Designing a minibinder for a DinB-like protein

The surface this binder covers, on a DinB-like domain-containing protein from Bacillota, consists of exposed loops beside a helical patch rich in aromatic side chains. The structures and binding effects described here all come from computation, not experiment.

Target sequence: MSTRKEILLTQLRACQNQDGWFAPLSIVLRGLTAEQAAKRGGQSENSIIGIVHHLVFWNERYLQKFKQGFVSPLGISNAKTFKNIDSDEITEDWNNLRQRLDNVFAQWEEAISNCDEAKLDSRISPKSDEFWWSALAHLAIHNAYHIGQIVYIRKEQGLWKTWGNIG

Starting binder, 82 residues: SDEELARFISLALDFDVAAVKYARYEEFGGSPEAMAALRRRKEALEVLIVPLGQKIRRETGDPAIKQFVAENTEAVVNNMSQ

Here is the predicted structure of the unmutated complex.
Amino acid sequence: MSTRKEILLTQLRACQNQDGWFAPLSIVLRGLTAEQAAKRGGQSENSIIGIVHHLVFWNERYLQKFKQGFVSPLGISNAKTFKNIDSDEITEDWNNLRQRLDNVFAQWEEAISNCDEAKLDSRISPKSDEFWWSALAHLAIHNAYHIGQIVYIRKEQGLWKTWGNIG
Amino acid sequence: SDEELARFISLALDFDVAAVKYARYEEFGGSPEAMAALRRRKEALEVLIVPLGQKIRRETGDPAIKQFVAENTEAVVNNMSQ
Repeated sequence: MSTRKEILLTQLRACQNQDGWFAPLSIVLRGLTAEQAAKRGGQSENSIIGIVHHLVFWNERYLQKFKQGFVSPLGISNAKTFKNIDSDEITEDWNNLRQRLDNVFAQWEEAISNCDEAKLDSRISPKSDEFWWSALAHLAIHNAYHIGQIVYIRKEQGLWKTWGNIG
Repeated sequence: SDEELARFISLALDFDVAAVKYARYEEFGGSPEAMAALRRRKEALEVLIVPLGQKIRRETGDPAIKQFVAENTEAVVNNMSQ
């Protein structure tokens, strides 16, 4: 496995489920009821559910493009990707959303582990000046950015453990 | 034709790159000049995509191609109407 793949996989795992410099998604979402995750903090902010939808949206979208070479043009505004859950079955929908998040990260681990080096050196679209190695690095940063937001929301709600998660 | 469909797909991918960059500037902030340039690029691509999509839809006998082109053209139009 190349050093580039090792770096990308390290970043992916740090965000998903491996303890490191900050708590991964498996920790920051642990123990949240659907009602807690749907709650909006202060000034017109996104809920944790909204942020998780946003992460799933971008990770699934990039994964499809990586594996299949095509994704439908973005047809909605970025703001609409932060969808909350407003249904009578909010607990089931929240559990399903977390399962989608876990699934897309597992698929990313497989896709990066098994891809050829030539894939990482290929462009993300025919005339883009961006290559897949760079796009994947930015996706990892984007995941970490929003994990930090989730921690902040949990702290605002008084739902963040301080005894083991001071990282 | 196969060449026209390949060109449609290429243009749609280029549109998406610009649209995604624009969405990132919306979320994290970007200069008005950079956002205006991205909007102009999206407009230039839309001008090419929509007529080509309409032509392919009129000429293809394949229902799957017709649906694919219609859906991806609509996504471009919806993005630009935001």

The binder meets the target through helices 1 and 3. Each design is made from the incumbent, the best design so far, and compared with it. Mutations always refer to the binder.

Problem. I9 and A19, in helix 1, rest against target F70 and L74 respectively. Is I9V/A19E predicted to strengthen, weaken or preserve binding?

Solution. It greatly weakens predicted binding, and no reliable complex emerges. A charge beside the greasy target L74 may be costly, though the shorter valine could also contribute. The starting design stays.

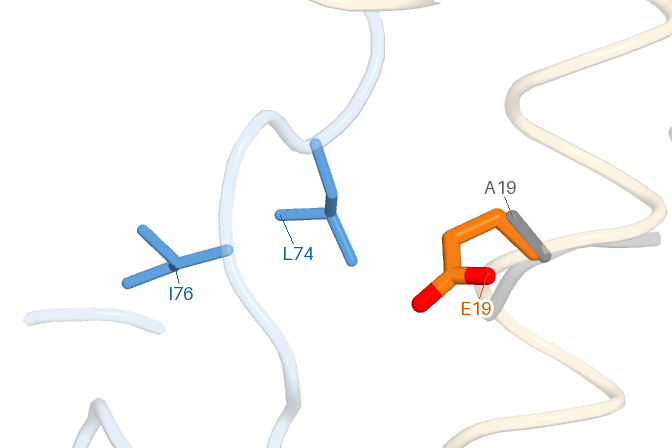
A19E beside target L74 and I76, with the old side chain gray, the new one orange and target residues blue. These views use one predicted model apiece and draw its polar contacts as dashes; a bond that most other predictions lack is treated as absent in the text.

Problem. N79, in helix 3, hydrogen-bonds to the backbone of target L74, and the terminal Q82 grazes target G75, S77 and K80. Is N79W/Q82H predicted to bind more weakly or more strongly than the incumbent?

Solution. More weakly, the prediction suggests, so it is dropped. W79 lies against target G75 without the hydrogen bond, and H82 makes no lasting contact. Binder D16 gains a salt bridge to target K65, which apparently does not compensate.

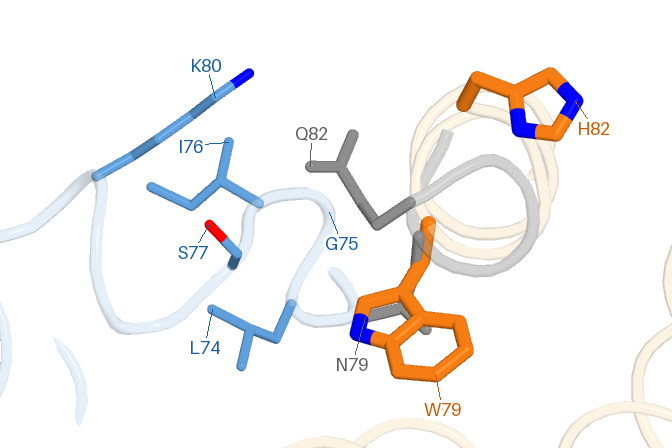
N79W/Q82H with target L74, G75, I76, S77 and K80.

Problem. In helix 1, D14 touches target K127 and A19 touches target L74. Predict the effect of D14I/A19L on complex formation.

Solution. It is predicted to be strongly disfavoured, and the incumbent stands. I14 meets target P126, while L19 meets target P73 and L74. Leucine may crowd a spot suited to alanine, or the acid near target K127 may be missed.

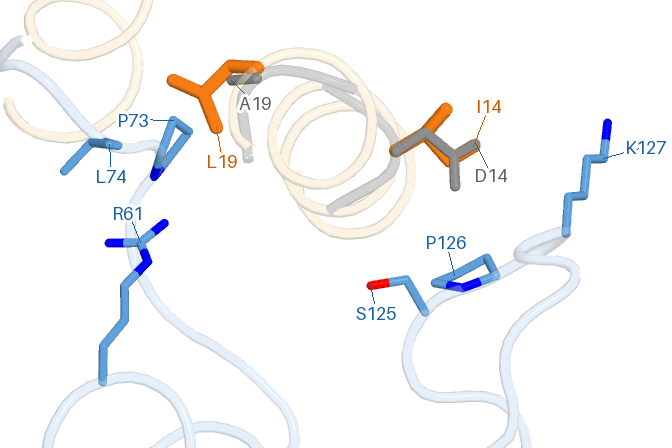
D14I/A19L with target P73, L74, P126 and K127.

Problem. A70, in helix 3, has no persistent contact with the target. Is complex formation favoured or disfavoured by A70K?

Solution. Neither, in the prediction. The lysine also stays clear of the target, which probably explains the tie, although binder D16 again pairs with target K65. The mutation is not kept.

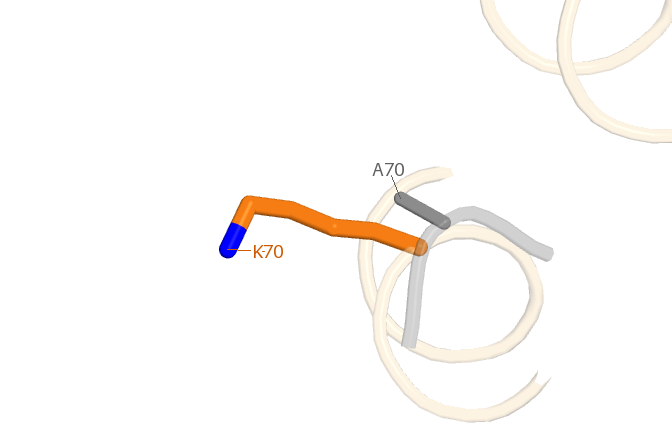
A70K, with no target residue near enough to draw.

Problem. R24, in helix 1, lies against target W58, and N79 bonds to the backbone of target L74. Is R24H/N79Y expected to enhance or reduce affinity?

Solution. It is expected to reduce it, and is discarded. H24 only brushes target Y62. Y79 covers target L74, G75 and I76 but loses the hydrogen bond, while binder D14 gains a salt bridge to target K127. As with tryptophan, a ring may be a poor substitute for the amide at 79, though neither is tested alone.

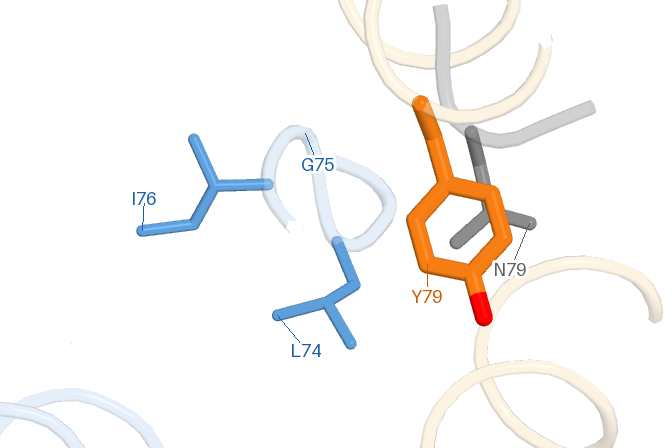
N79Y with target L74, G75 and I76.

Problem. A75, in helix 3, sits against target P73. How does A75P compare with the incumbent in predicted affinity?

Solution. It is predicted to outperform it, and becomes the new incumbent. P75 still touches target P73, and binder D14 forms a salt bridge with target K127. That bridge also appears in the previous design, so the contacts do not settle the cause. Proline may bend or stiffen the helix helpfully.

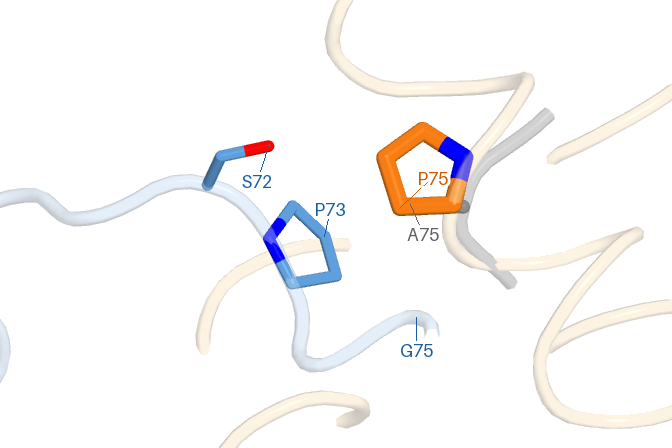
A75P with target S72, P73 and G75.

Problem. In helix 1, F15 rests on target P73, and E27 hydrogen-bonds to target H54 and H146. Is F15L/E27R predicted to strengthen, weaken or preserve binding?

Solution. It severely weakens computed binding, leaving no dependable placement, and is rejected. Arginine cannot accept hydrogen bonds from histidines as glutamate can, a plausible cause, but the aromatic ring at 15 is lost too.

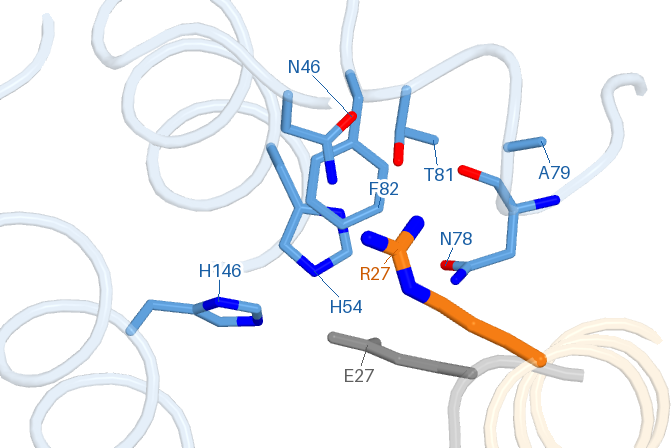
E27R laid onto the incumbent's pose, with target H54, N78, F82 and H146.

Problem. D16, in helix 1, forms a salt bridge with target R61, touches target P73 and bonds to the backbone of target L74. N72, in helix 3, contacts target F70 and P73 and hydrogen-bonds to target S72. Would D16K/N72S be expected to bind more weakly or more strongly?

Solution. Far more weakly, most likely, with no trustworthy complex modelled. Lysine would face the like charge of target R61, and serine may be too short to replace asparagine. Neither is kept.

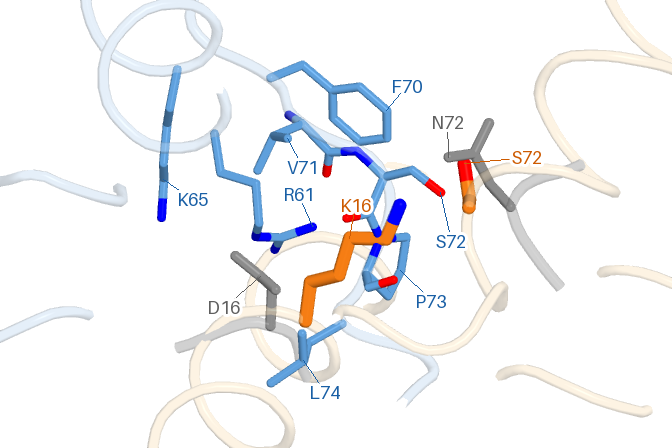
D16K/N72S laid onto the incumbent's pose, with target R61, F70, S72, P73 and L74.

Problem. D14 makes a salt bridge with target K127, while S81, ending helix 3, has no regular target contact. Predict the effect of D14E/S81A on complex formation.

Solution. It is predicted to be essentially unaffected, so the incumbent remains. E14 merely skims target P126 and K127, A81 stays clear, and binder E27 gains a hydrogen bond to target N78. The bridge from position 14 seems dispensable.

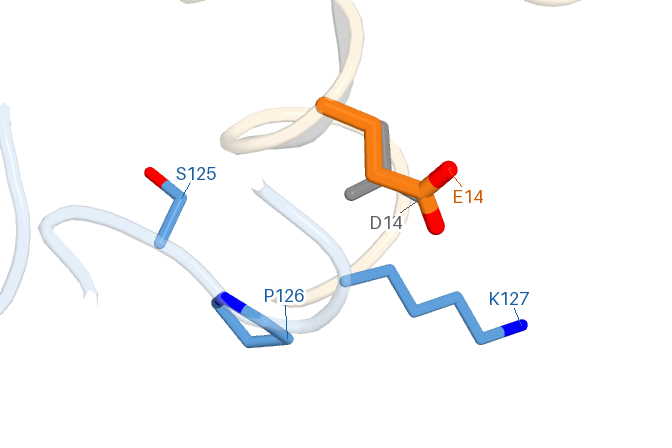
D14E with target S125, P126 and K127.

Problem. D16 engages target R61, P73 and L74, while N79 bonds to the backbone of target L74 and touches target G75. Is complex formation favoured or disfavoured by D16F/N79L?

Solution. Heavily disfavoured, in the prediction, and the design is dropped. No credible binding arrangement is found, perhaps because neither new side chain can hydrogen-bond to the loop backbone or pair with target R61.

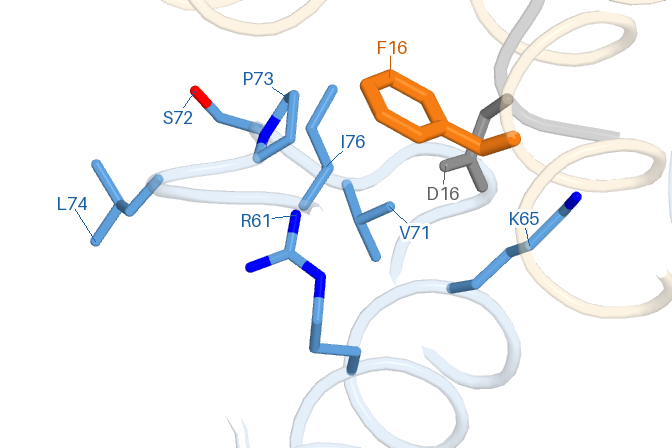
D16F with target R61, K65, P73 and L74.

Problem. E43, in helix 2, makes no sustained target contact. Is E43K expected to enhance or reduce affinity?

Solution. It is expected to do neither, and is not adopted. K43 is also out of contact, probably too distant for the charge reversal to matter.

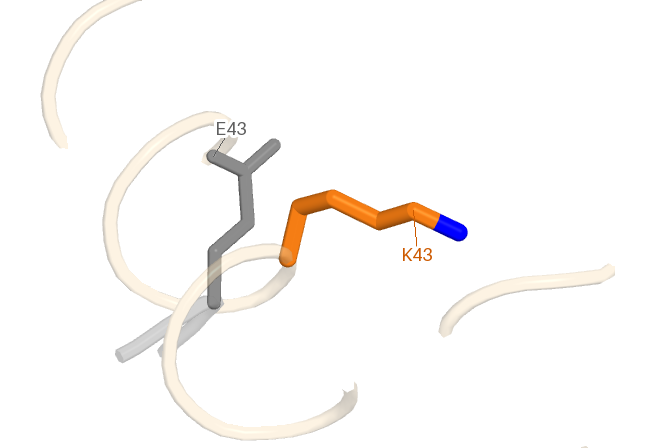
E43K, with no target residue within drawing range.

Problem. In helix 1, S10 has no stable target contact, and A12 touches target F70 and P73. How does S10D/A12L compare with the incumbent in computed affinity?

Solution. Its predicted affinity is higher, and it takes over as incumbent. D10 forms a salt bridge with target K127, and L12 lies against target P73. Binder V17 and Q82 gain contacts with target K127 and K80 respectively, while binder I9 and P75 leave target F70 and P73. Either the charge pair or the larger nonpolar side chain could be responsible.

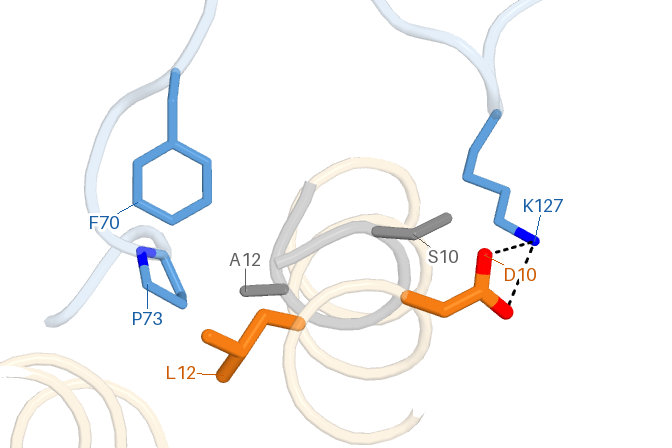
S10D/A12L with target F70, P73 and K127.

Problem. L13, in helix 1, touches target F70 and P126. Is L13Y predicted to strengthen, weaken or preserve binding?

Solution. It preserves it, by this estimate, and the incumbent holds. Y13 keeps those contacts and adds target S125 and K127. Binder V17 reaches target S128, but binder Q82 loses a hydrogen bond to target S77. Wider contact need not mean a better design.

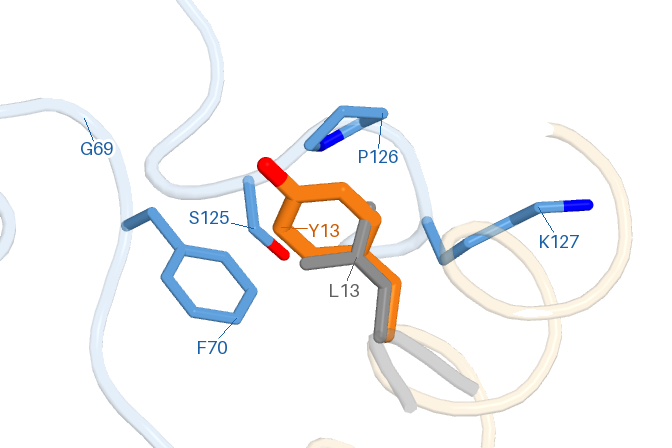
L13Y with target F70, S125, P126 and K127.

Problem. In helix 1, L12 rests on target P73, and E26 lies against target N78 and bonds to its backbone. Is L12F/E26L predicted to bind more weakly or more strongly?

Solution. Much more weakly, as modelled, so both mutations are rejected. F12 touches target F70 and P73, and binder P75 regains target P73, but L26 falls out of contact. The lost hydrogen bond may be to blame, or the ring may be too bulky.

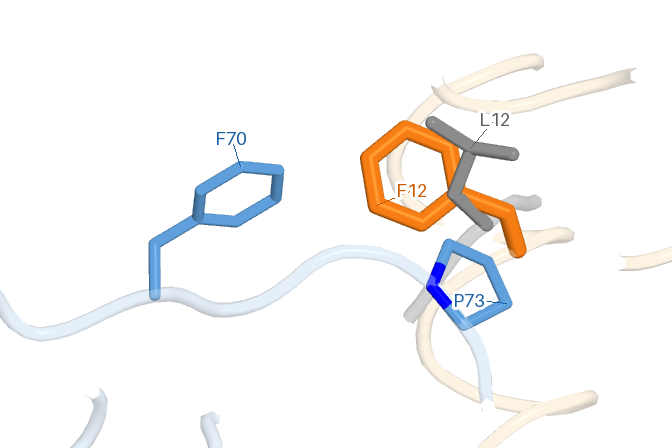
L12F with target F70 and P73.

Problem. In helix 1, L13 contacts target F70 and P126, and V17 contacts target K127. Predict the effect of L13Y/V17D on complex formation.

Solution. It is predicted to be favoured, making this the incumbent. Y13 touches target F70, S125 and P126 and hydrogen-bonds to the backbone of target G69. Binder K21 gains a salt bridge to target D129, while binder D14 and Q82 slip off target K127 and K80. Since L13Y alone is neutral, V17D appears to make the difference, at least alongside tyrosine. Its own contacts do not explain why, as D17 sits near the like-charged target D129 and E130.

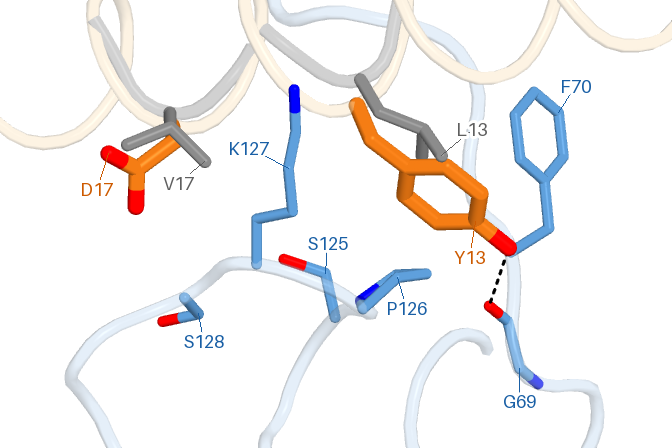
L13Y/V17D with target G69, F70, S125, P126 and K127.

Problem. K21, in helix 1, pairs with target D129, and the terminal Q82 touches target I76 and S77. Is complex formation favoured or disfavoured by K21Q/Q82N?

Solution. Neither, as modelled, so the incumbent stays. Q21 loses contact, and N82 retains only target S77. Binder D14 touches target K127 again, and binder D17 gains a salt bridge to target K65 and a hydrogen bond to target S125, which may offset the losses.

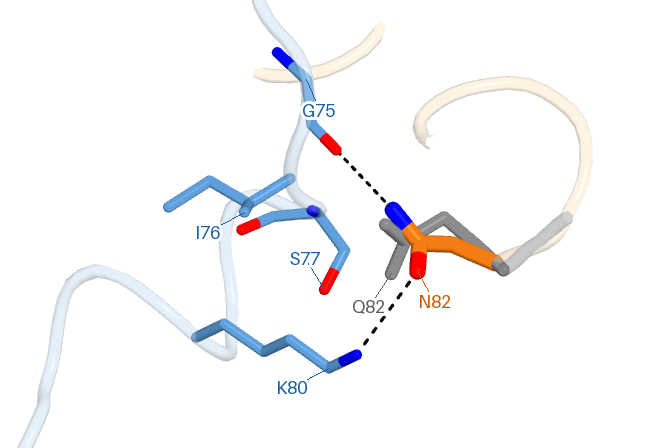
Q82N with target G75, I76, S77 and K80.

The best design overall carries S10D/A12L/L13Y/V17D/A75P. It is predicted to bind far better than the starting design, through a confidently modelled interface.

Final sequence: SDEELARFIDLLYDFDDAAVKYARYEEFGGSPEAMAALRRRKEALEVLIVPLGQKIRRETGDPAIKQFVAENTEPVVNNMSQ

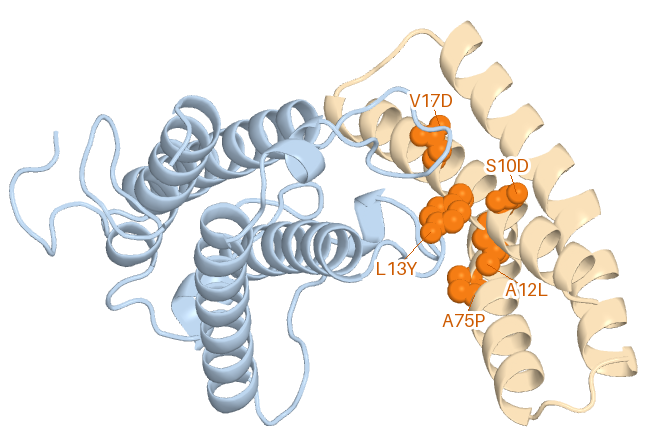
The final complex, with the target pale blue, the binder pale orange and side chains that differ from the start as orange spheres.

The predictions favour a binder that covers target F70 and P73 with nonpolar side chains (L12, F15, F68, V76 and the ring of Y13) and answers the same loop with short polar ones. Binder D16 and N79 bond to the backbone of target L74, D16 also pairs with target R61, and N72 bonds to target S72. Further along helix 1, the predictions favour a small residue at 19, arginine at 24 near target Y62 and E130, and glutamates at 26 and 27 for target N78 and for H54 and H146, respectively. Proline at 75 helps on its own, and aspartates at 10 and 17 belong to improved pairs.

The predictions disfavour designs with a positive charge at 16 or 27, anything large at 19, or hydrophobic replacements at 16, 26 or 79, although each warning rests on paired mutations. Binder positions 43, 70 and 81 lie outside the interface and appear tolerant of change.